User: What is the target, and where does this nanobody sit on it?

Target sequence: MKKIDVNKTLEEIDGEVWDDPGKTTKLIRTCHELRKVPLKDLTADNLRLMIGQKLNLEHLVPLALGILAKDPFVETQFYRGDLLAYVLKNTNEEFWNQHHDLYLELDEVMSVVKQTFEELSPLLNHFNPYQIE

Starting nanobody: QVQLVESGGGLVQPGGSLRLSCAASGFTYSIAIMGWYRQAPGKQRELVARFVDNGSTYYADSVKGRFTISGDNAKNTVYLQMNSLKPEDTAVYYCNAREPYYGNGYAWERYWGQGTQVTVSS

A model of the two together, with the target as the first chain:
């Protein structure tokens, strides 16, 4: 996998400058704006938003995996684990077959997640809520 | 240039112990994640243990309670203490490191050592 220069913007990396979107939704305007932000300055929530639109996955999924490697359950805007959920929902077998080293990172993240659920699942299955007033 | 050098592999009897070391050099940024993978003949490579600079550790179920990953930041070295070794632990063990540039020039960089053979023979 090639090194990604995080001092660059997505516009600089892919060479595409999008036209002014005009009047449109906040989501679309934000996507246009984020293409002009250096990768190093993108937040986890920015990554979740762009990945949700399937934009520049080959450049943004590596950054998201860097965050997820430290905490797979990071919360951006919605819930604990939403960044991971967006990565999983917006990628497919074809993407990962083209990025084997990147898939190793995902597999590592998922191993941590799976072990967490395997340890908790029997406890959750036997939990009977106490009657607390 | 980035280098990872493993040492400490060898031949040991079942129930014995080994300590693997992985010395890292040539990194421009601090290493965020260090880990050990292993690959036995005819099997896929598997994650054994990893250490994150926030204090988190992970151990594969097959080694949990027997193996301990630890780090020595002063020496840029990570260790894998392997106790109660079994024939099933026989594999080539690979150290890896991840150099995050996030917040200061992130690039996707994962580095691998050359591997060290561990053989547990009855």
């Amino acid at each position: 996998m090639k090194k990604i220069d995080v001092n660059k913007t997505l516009e600089e990396i892919d060479g595409e400058v999008w036209d002014d979107p005009g009047k449109t939704t906040k989501l679309i305007r934000t996507c246009h704006e984020l293409r002009k932000v250096p990768l190093k300055d993108l937040t986890a929530d920015n990554l979740r938003l762009m990945i949700g639109q399937k934009l520049n996955l080959e450049h943004l999924v590596p950054l998201a995996l860097g965050i997820l490697a430290k905490d797979p359950f990071v919360e951006t805007q919605f819930y604990r684990g939403d960044l991971l959920a967006y990565v999983l929902k917006n990628t497919n077998e074809e993407f990962w077959n083209q990025h084997h080293d990147l898939y190793l990172e995902l597999d590592e993240v998922m191993s941590v997640v799976k072990q967490t659920f395997e340890e908790l699942s029997p406890l959750l299955n036997h939990f009977n809520p106490y009657q607390i007033e | 240039q980035v280098q990872l050098v493993e040492s400490g592999g060898g031949l040991v009897q079942p129930g014995g112990s080994l300590r693997l070391s992985c010395a890292a050099s040539g990194f421009t940024y601090s290493i965020a994640i260090m880990g050990w993978y292993r690959q036995a003949p005819g099997k896929q490579r598997e994650l054994v243990a990893r250490f994150v600079d926030n204090g988190s550790t992970y151990y594969a179920d097959s080694v949990k309670g027997r193996f301990t990953i630890s780090g020595d930041n002063a020496k840029n070295t990570v260790y894998l203490q392997m106790n109660s070794l079994k024939p099933e632990d026989t594999a080539v063990y690979y150290c890896n490191a991840r150099e995050p540039y996030y917040g200061n020039g992130y690039a996707w960089e994962r580095y691998w050592g050359q591997g060290t053979q561990v053989t547990v023979s009855s």

Model: The target is a DUF86 domain-containing protein from Paenibacillaceae. The site is mostly helical, including target residues A69 and K70 and an acidic stretch from L104 to E119. All structures and binding effects here are computed, not measured. Numbering is sequential along each chain, not an antibody scheme.

User: Binder A107, in CDR3, grazes target I4 and V6. Is predicted binding better after A107V, or not?

Model: Not better; about unchanged. Valine rests against target I4 and their backbones share a hydrogen bond, apparently to little effect. The starting design remains the incumbent, the best so far, on which the next variant is built.

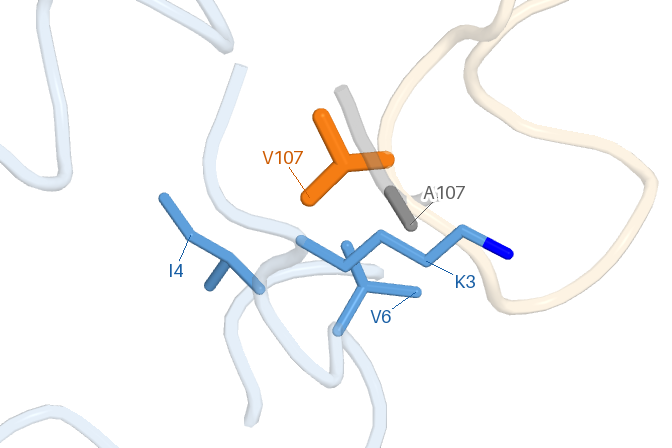
A107V near target K3, I4 and V6, with the old side chain gray, the new one orange and target residues blue. The close-ups each come from a single predicted structure, whose polar contacts are dashed; only those that persist from model to model count as bonds in the text.

User: Binder R50, in CDR2, salt-bridges target E108 and hydrogen-bonds to the backbone of target A69, while CDR3's E109 touches target K3. Would you expect R50H/E109P to loosen the hold?

Model: Yes, the predicted hold loosens greatly, and no reliable pose emerges. Histidine probably lacks the reach and charge to replace arginine, and proline may distort CDR3, but their effects can't be separated.

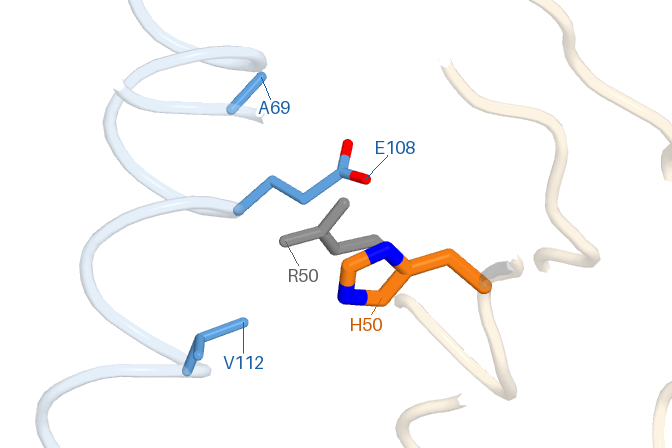
R50H, laid onto the earlier design's pose, with target A69, E108 and V112.

User: In CDR3, R98 salt-bridges target E105, and Y102 has no lasting contact. Is binding enhanced by R98L/Y102W?

Model: Yes, it is predicted to be enhanced, and this becomes the incumbent. Tryptophan lies against target V6 and K40, while leucine only brushes target A69 and E105. Binder R50 gains contact with target V112, though binder W108 loses target M1 and E105. The larger ring plausibly buries more nonpolar surface, but neither change can take sole credit.

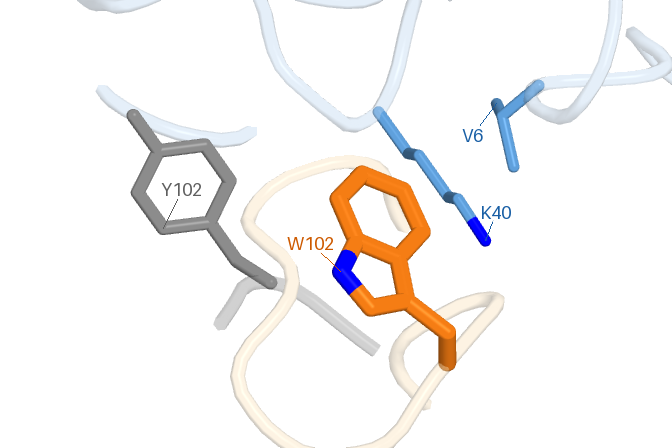
Y102W with target V6 and K40, the old binder laid onto the new pose.

User: Binder R50 now touches target A69, E108 and V112. Is binding better after R50F, or not?

Model: Not. It's predicted to be worse. Phenylalanine fits against target E108, S111 and V112 but makes neither the salt bridge nor the hydrogen bond. Binder D53 also loses its bridge to target K70, and binder Y59 its backbone bond to target Q115. Packing alone seems a poor substitute for arginine's polar links.

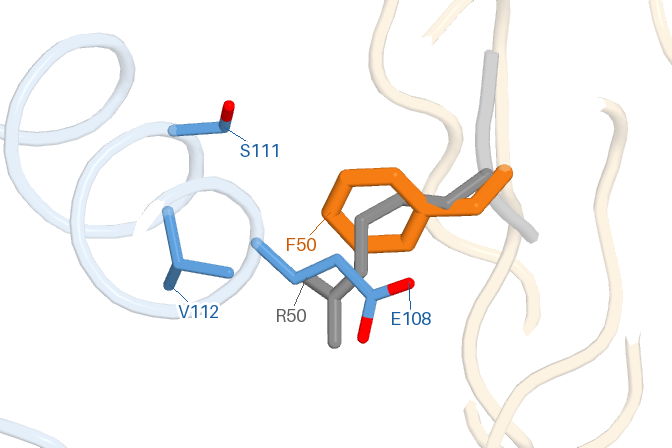
R50F with target E108, S111 and V112, the old binder laid onto the new pose.

User: Binder V52, in CDR2, leans on target K70. Would you expect V52I to loosen the hold?

Model: Yes, the modelled hold loosens sharply, with no dependable pose. Isoleucine adds just one carbon, so space here may be tight, though there are no contacts to confirm that.

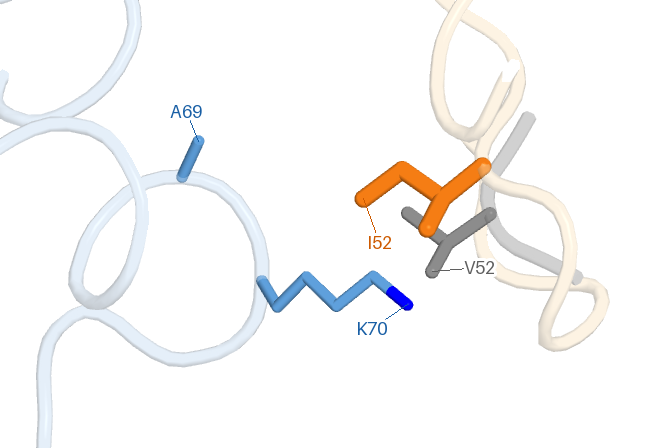
V52I beside target A69 and K70.

User: CDR1's A32 skims target K70, and binder R50 links target A69, E108 and V112. Is binding enhanced by A32I/R50G?

Model: No, predicted binding is greatly diminished, and the binder's placement is uncertain. Glycine removes arginine's side chain altogether, a likely cost given R50F, though the added bulk at position 32 could contribute.

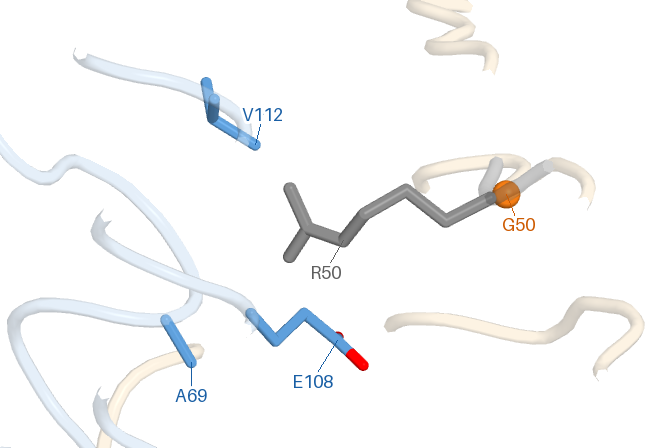
R50G, laid onto the earlier design's pose, with target A69, E108 and V112.

User: Binder R110, in CDR3, salt-bridges both E105 and E108 of the target. Is binding better after R110H, or not?

Model: Not. It's computed to be far worse, without a trustworthy pose. Histidine is shorter and mostly neutral, so it probably cannot hold two neighbouring carboxylates as arginine's broad, charged tip can.

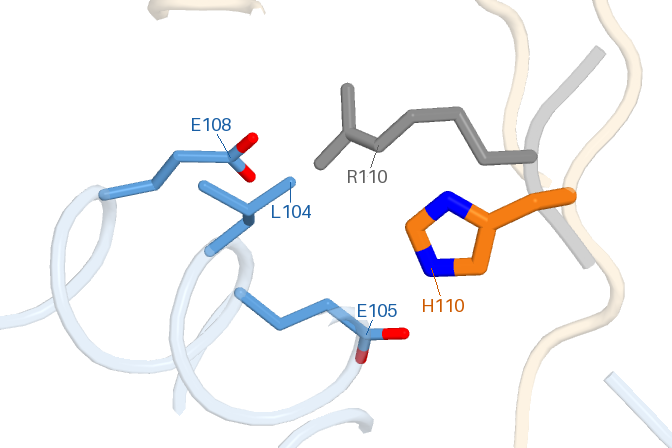
R110H with target L104, E105 and E108.

User: Binder Y101, in CDR3, covers target K3, I4 and V6. Would you expect Y101D to loosen the hold?

Model: Yes, severely, according to the prediction, which settles on no clear pose. Aspartate might seem to suit a lysine, but it likely leaves the hydrophobic I4 and V6 of the target without a ring to cover them.

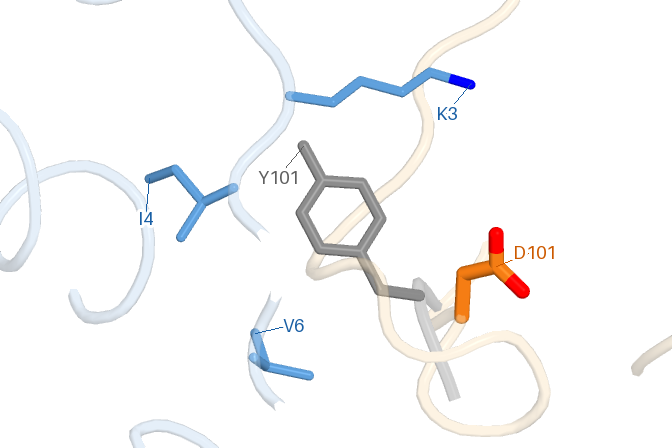
Y101D with target K3, I4 and V6.

User: Binder Y58, in CDR2, lies across target S111, V112 and Q115. Is binding enhanced by Y58V?

Model: No, it is predicted to be much diminished, with no convincing pose. Tyrosine spans a turn of the target helix, and valine, although hydrophobic, is presumably too short to do so.

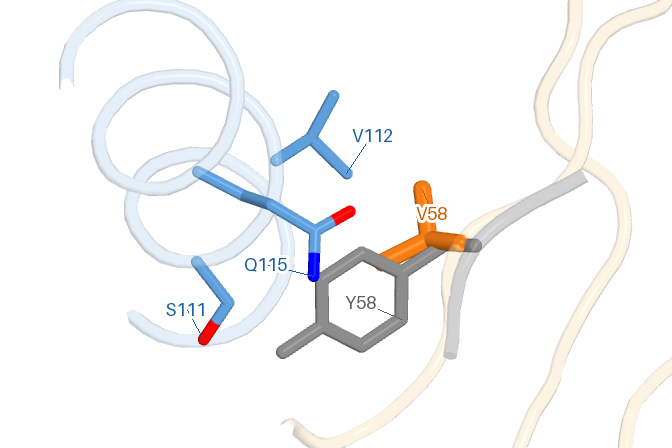
Y58V, laid onto the earlier design's pose, with target S111, V112 and Q115.

User: Binder P100, in CDR3, makes no consistent target contact. Is binding better after P100I, or not?

Model: Better, yes, in the prediction, so P100I joins R98L/Y102W in the incumbent. Isoleucine meets target K70. Binder W108 also gains contact with target M1 and L102, plus a hydrogen bond to the backbone of target P62. Isoleucine may suit lysine's hydrocarbon stem, and removing proline may let the loop settle closer.

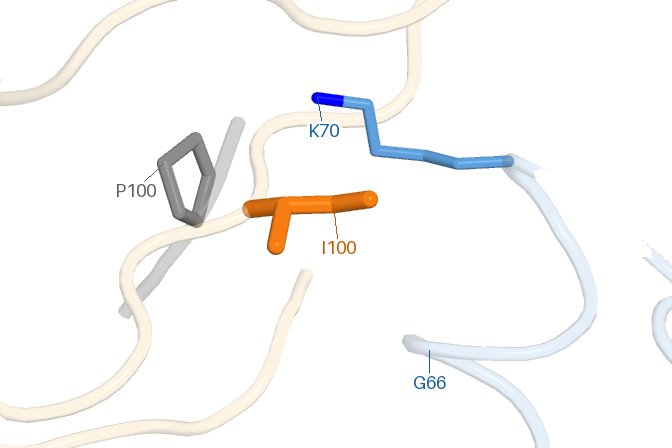
P100I near target G66 and K70.

User: Binder L98 lightly touches target A69 and E105, as binder A107 does target M1, V6 and L63. Would you expect L98R/A107V to loosen the hold?

Model: Yes, the computed hold loosens. Arginine bridges to target E108 and valine contacts target G66, but the pose shifts. Binder R110 gains a hydrogen bond to the backbone of target P62, while binder W108 loses its own, along with target M1, and binder R50 loses target V112. The new contacts may come at the expense of better ones, though neither change is isolated.

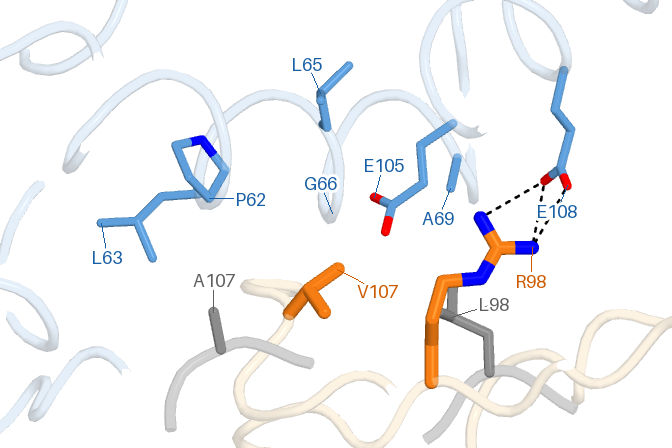
L98R/A107V with target residues including P62, G66, A69, E105 and E108.

User: Binder Y59, in CDR2, hydrogen-bonds through its backbone to target Q115. Is binding enhanced by Y59H?

Model: Yes, predicted binding is enhanced, and the incumbent takes on Y59H. Histidine keeps the same backbone bond, so the contacts don't explain the gain.

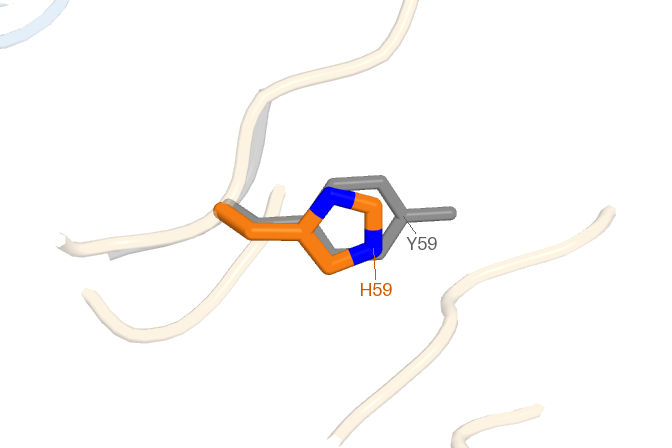
Y59H, with no target residue close enough to be drawn.

User: Binder W102 rests on target V6 and K40. Is binding better after W102E, or not?

Model: Not better; about unchanged in the model, so tryptophan stays. Glutamate still touches target V6 but no longer K40. The large ring therefore seems dispensable here, which cautions against crediting it for the earlier paired gain.

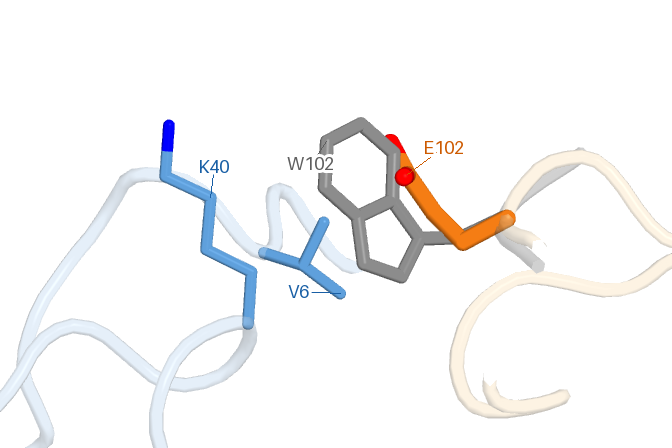
W102E with target V6 and K40.

User: In CDR2, V52 now only grazes target K70, and S56 has no regular partner. Would you expect V52A/S56T to loosen the hold?

Model: No, the predicted hold is about the same, and the incumbent stands. Neither new residue keeps contact with the target. Binder Y101 picks up target K3, while binder A32 loses target K70 and binder D61 its hydrogen bond to target Q115. Together with V52I, this suggests position 52 tolerates shrinking better than growing.

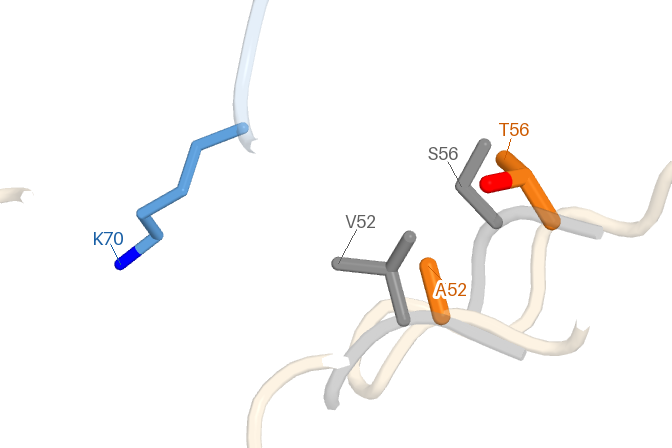
V52A/S56T near target K70.

User: Binder L98 still just reaches target A69 and E105. Is binding enhanced by L98A?

Model: No, it is predicted to be heavily diminished. Alanine makes no stable target contact. Binder E109 gains target K3, but three binder-to-target links go: A32 to K70, R50 to V112, and W108 to the P62 backbone. Leucine may brace the binding loops, a job alanine is too small for and arginine may do less well.

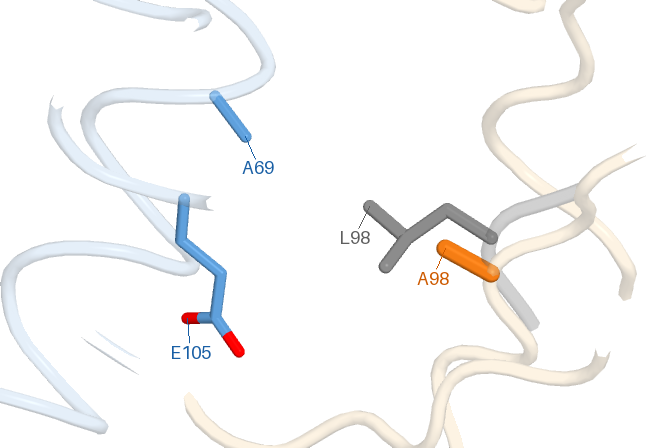
L98A with target A69 and E105.

User: Which design comes out best overall?

Model: The one carrying Y59H/R98L/P100I/Y102W. It is predicted to bind far better than the start, with a confidently modelled interface.

Final sequence: QVQLVESGGGLVQPGGSLRLSCAASGFTYSIAIMGWYRQAPGKQRELVARFVDNGSTYHADSVKGRFTISGDNAKNTVYLQMNSLKPEDTAVYYCNALEIYWGNGYAWERYWGQGTQVTVSS

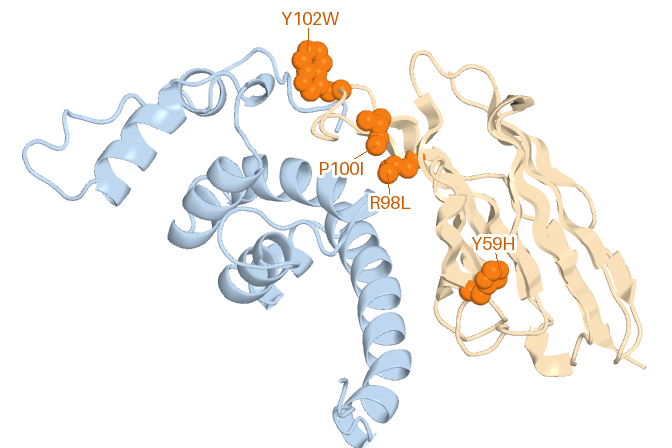
The whole final complex, target pale blue and binder pale orange, with side chains that differ from the start as orange spheres.

User: What does this target want from a binder?

Model: The predictions favor arginines at binder positions 50 and 110, both pairing with target E108 and the latter also with E105. They favor aromatic rings at binder 58, across target S111, V112 and Q115, and at binder 101, by the target's N-terminal segment. Binder W108 also makes broad contact, though no variant tests it.

Within CDR3, they favor medium-sized aliphatic side chains: isoleucine at 100 against target K70, and leucine at 98, apparently as support. Histidine is preferred at binder 59 for reasons unclear, while binder 102 is more forgiving.

They argue against replacing either key arginine, shrinking binder 58 or 98, putting aspartate at 101, or enlarging 52. As position 98 suggests, a residue with little target contact is not necessarily free to change.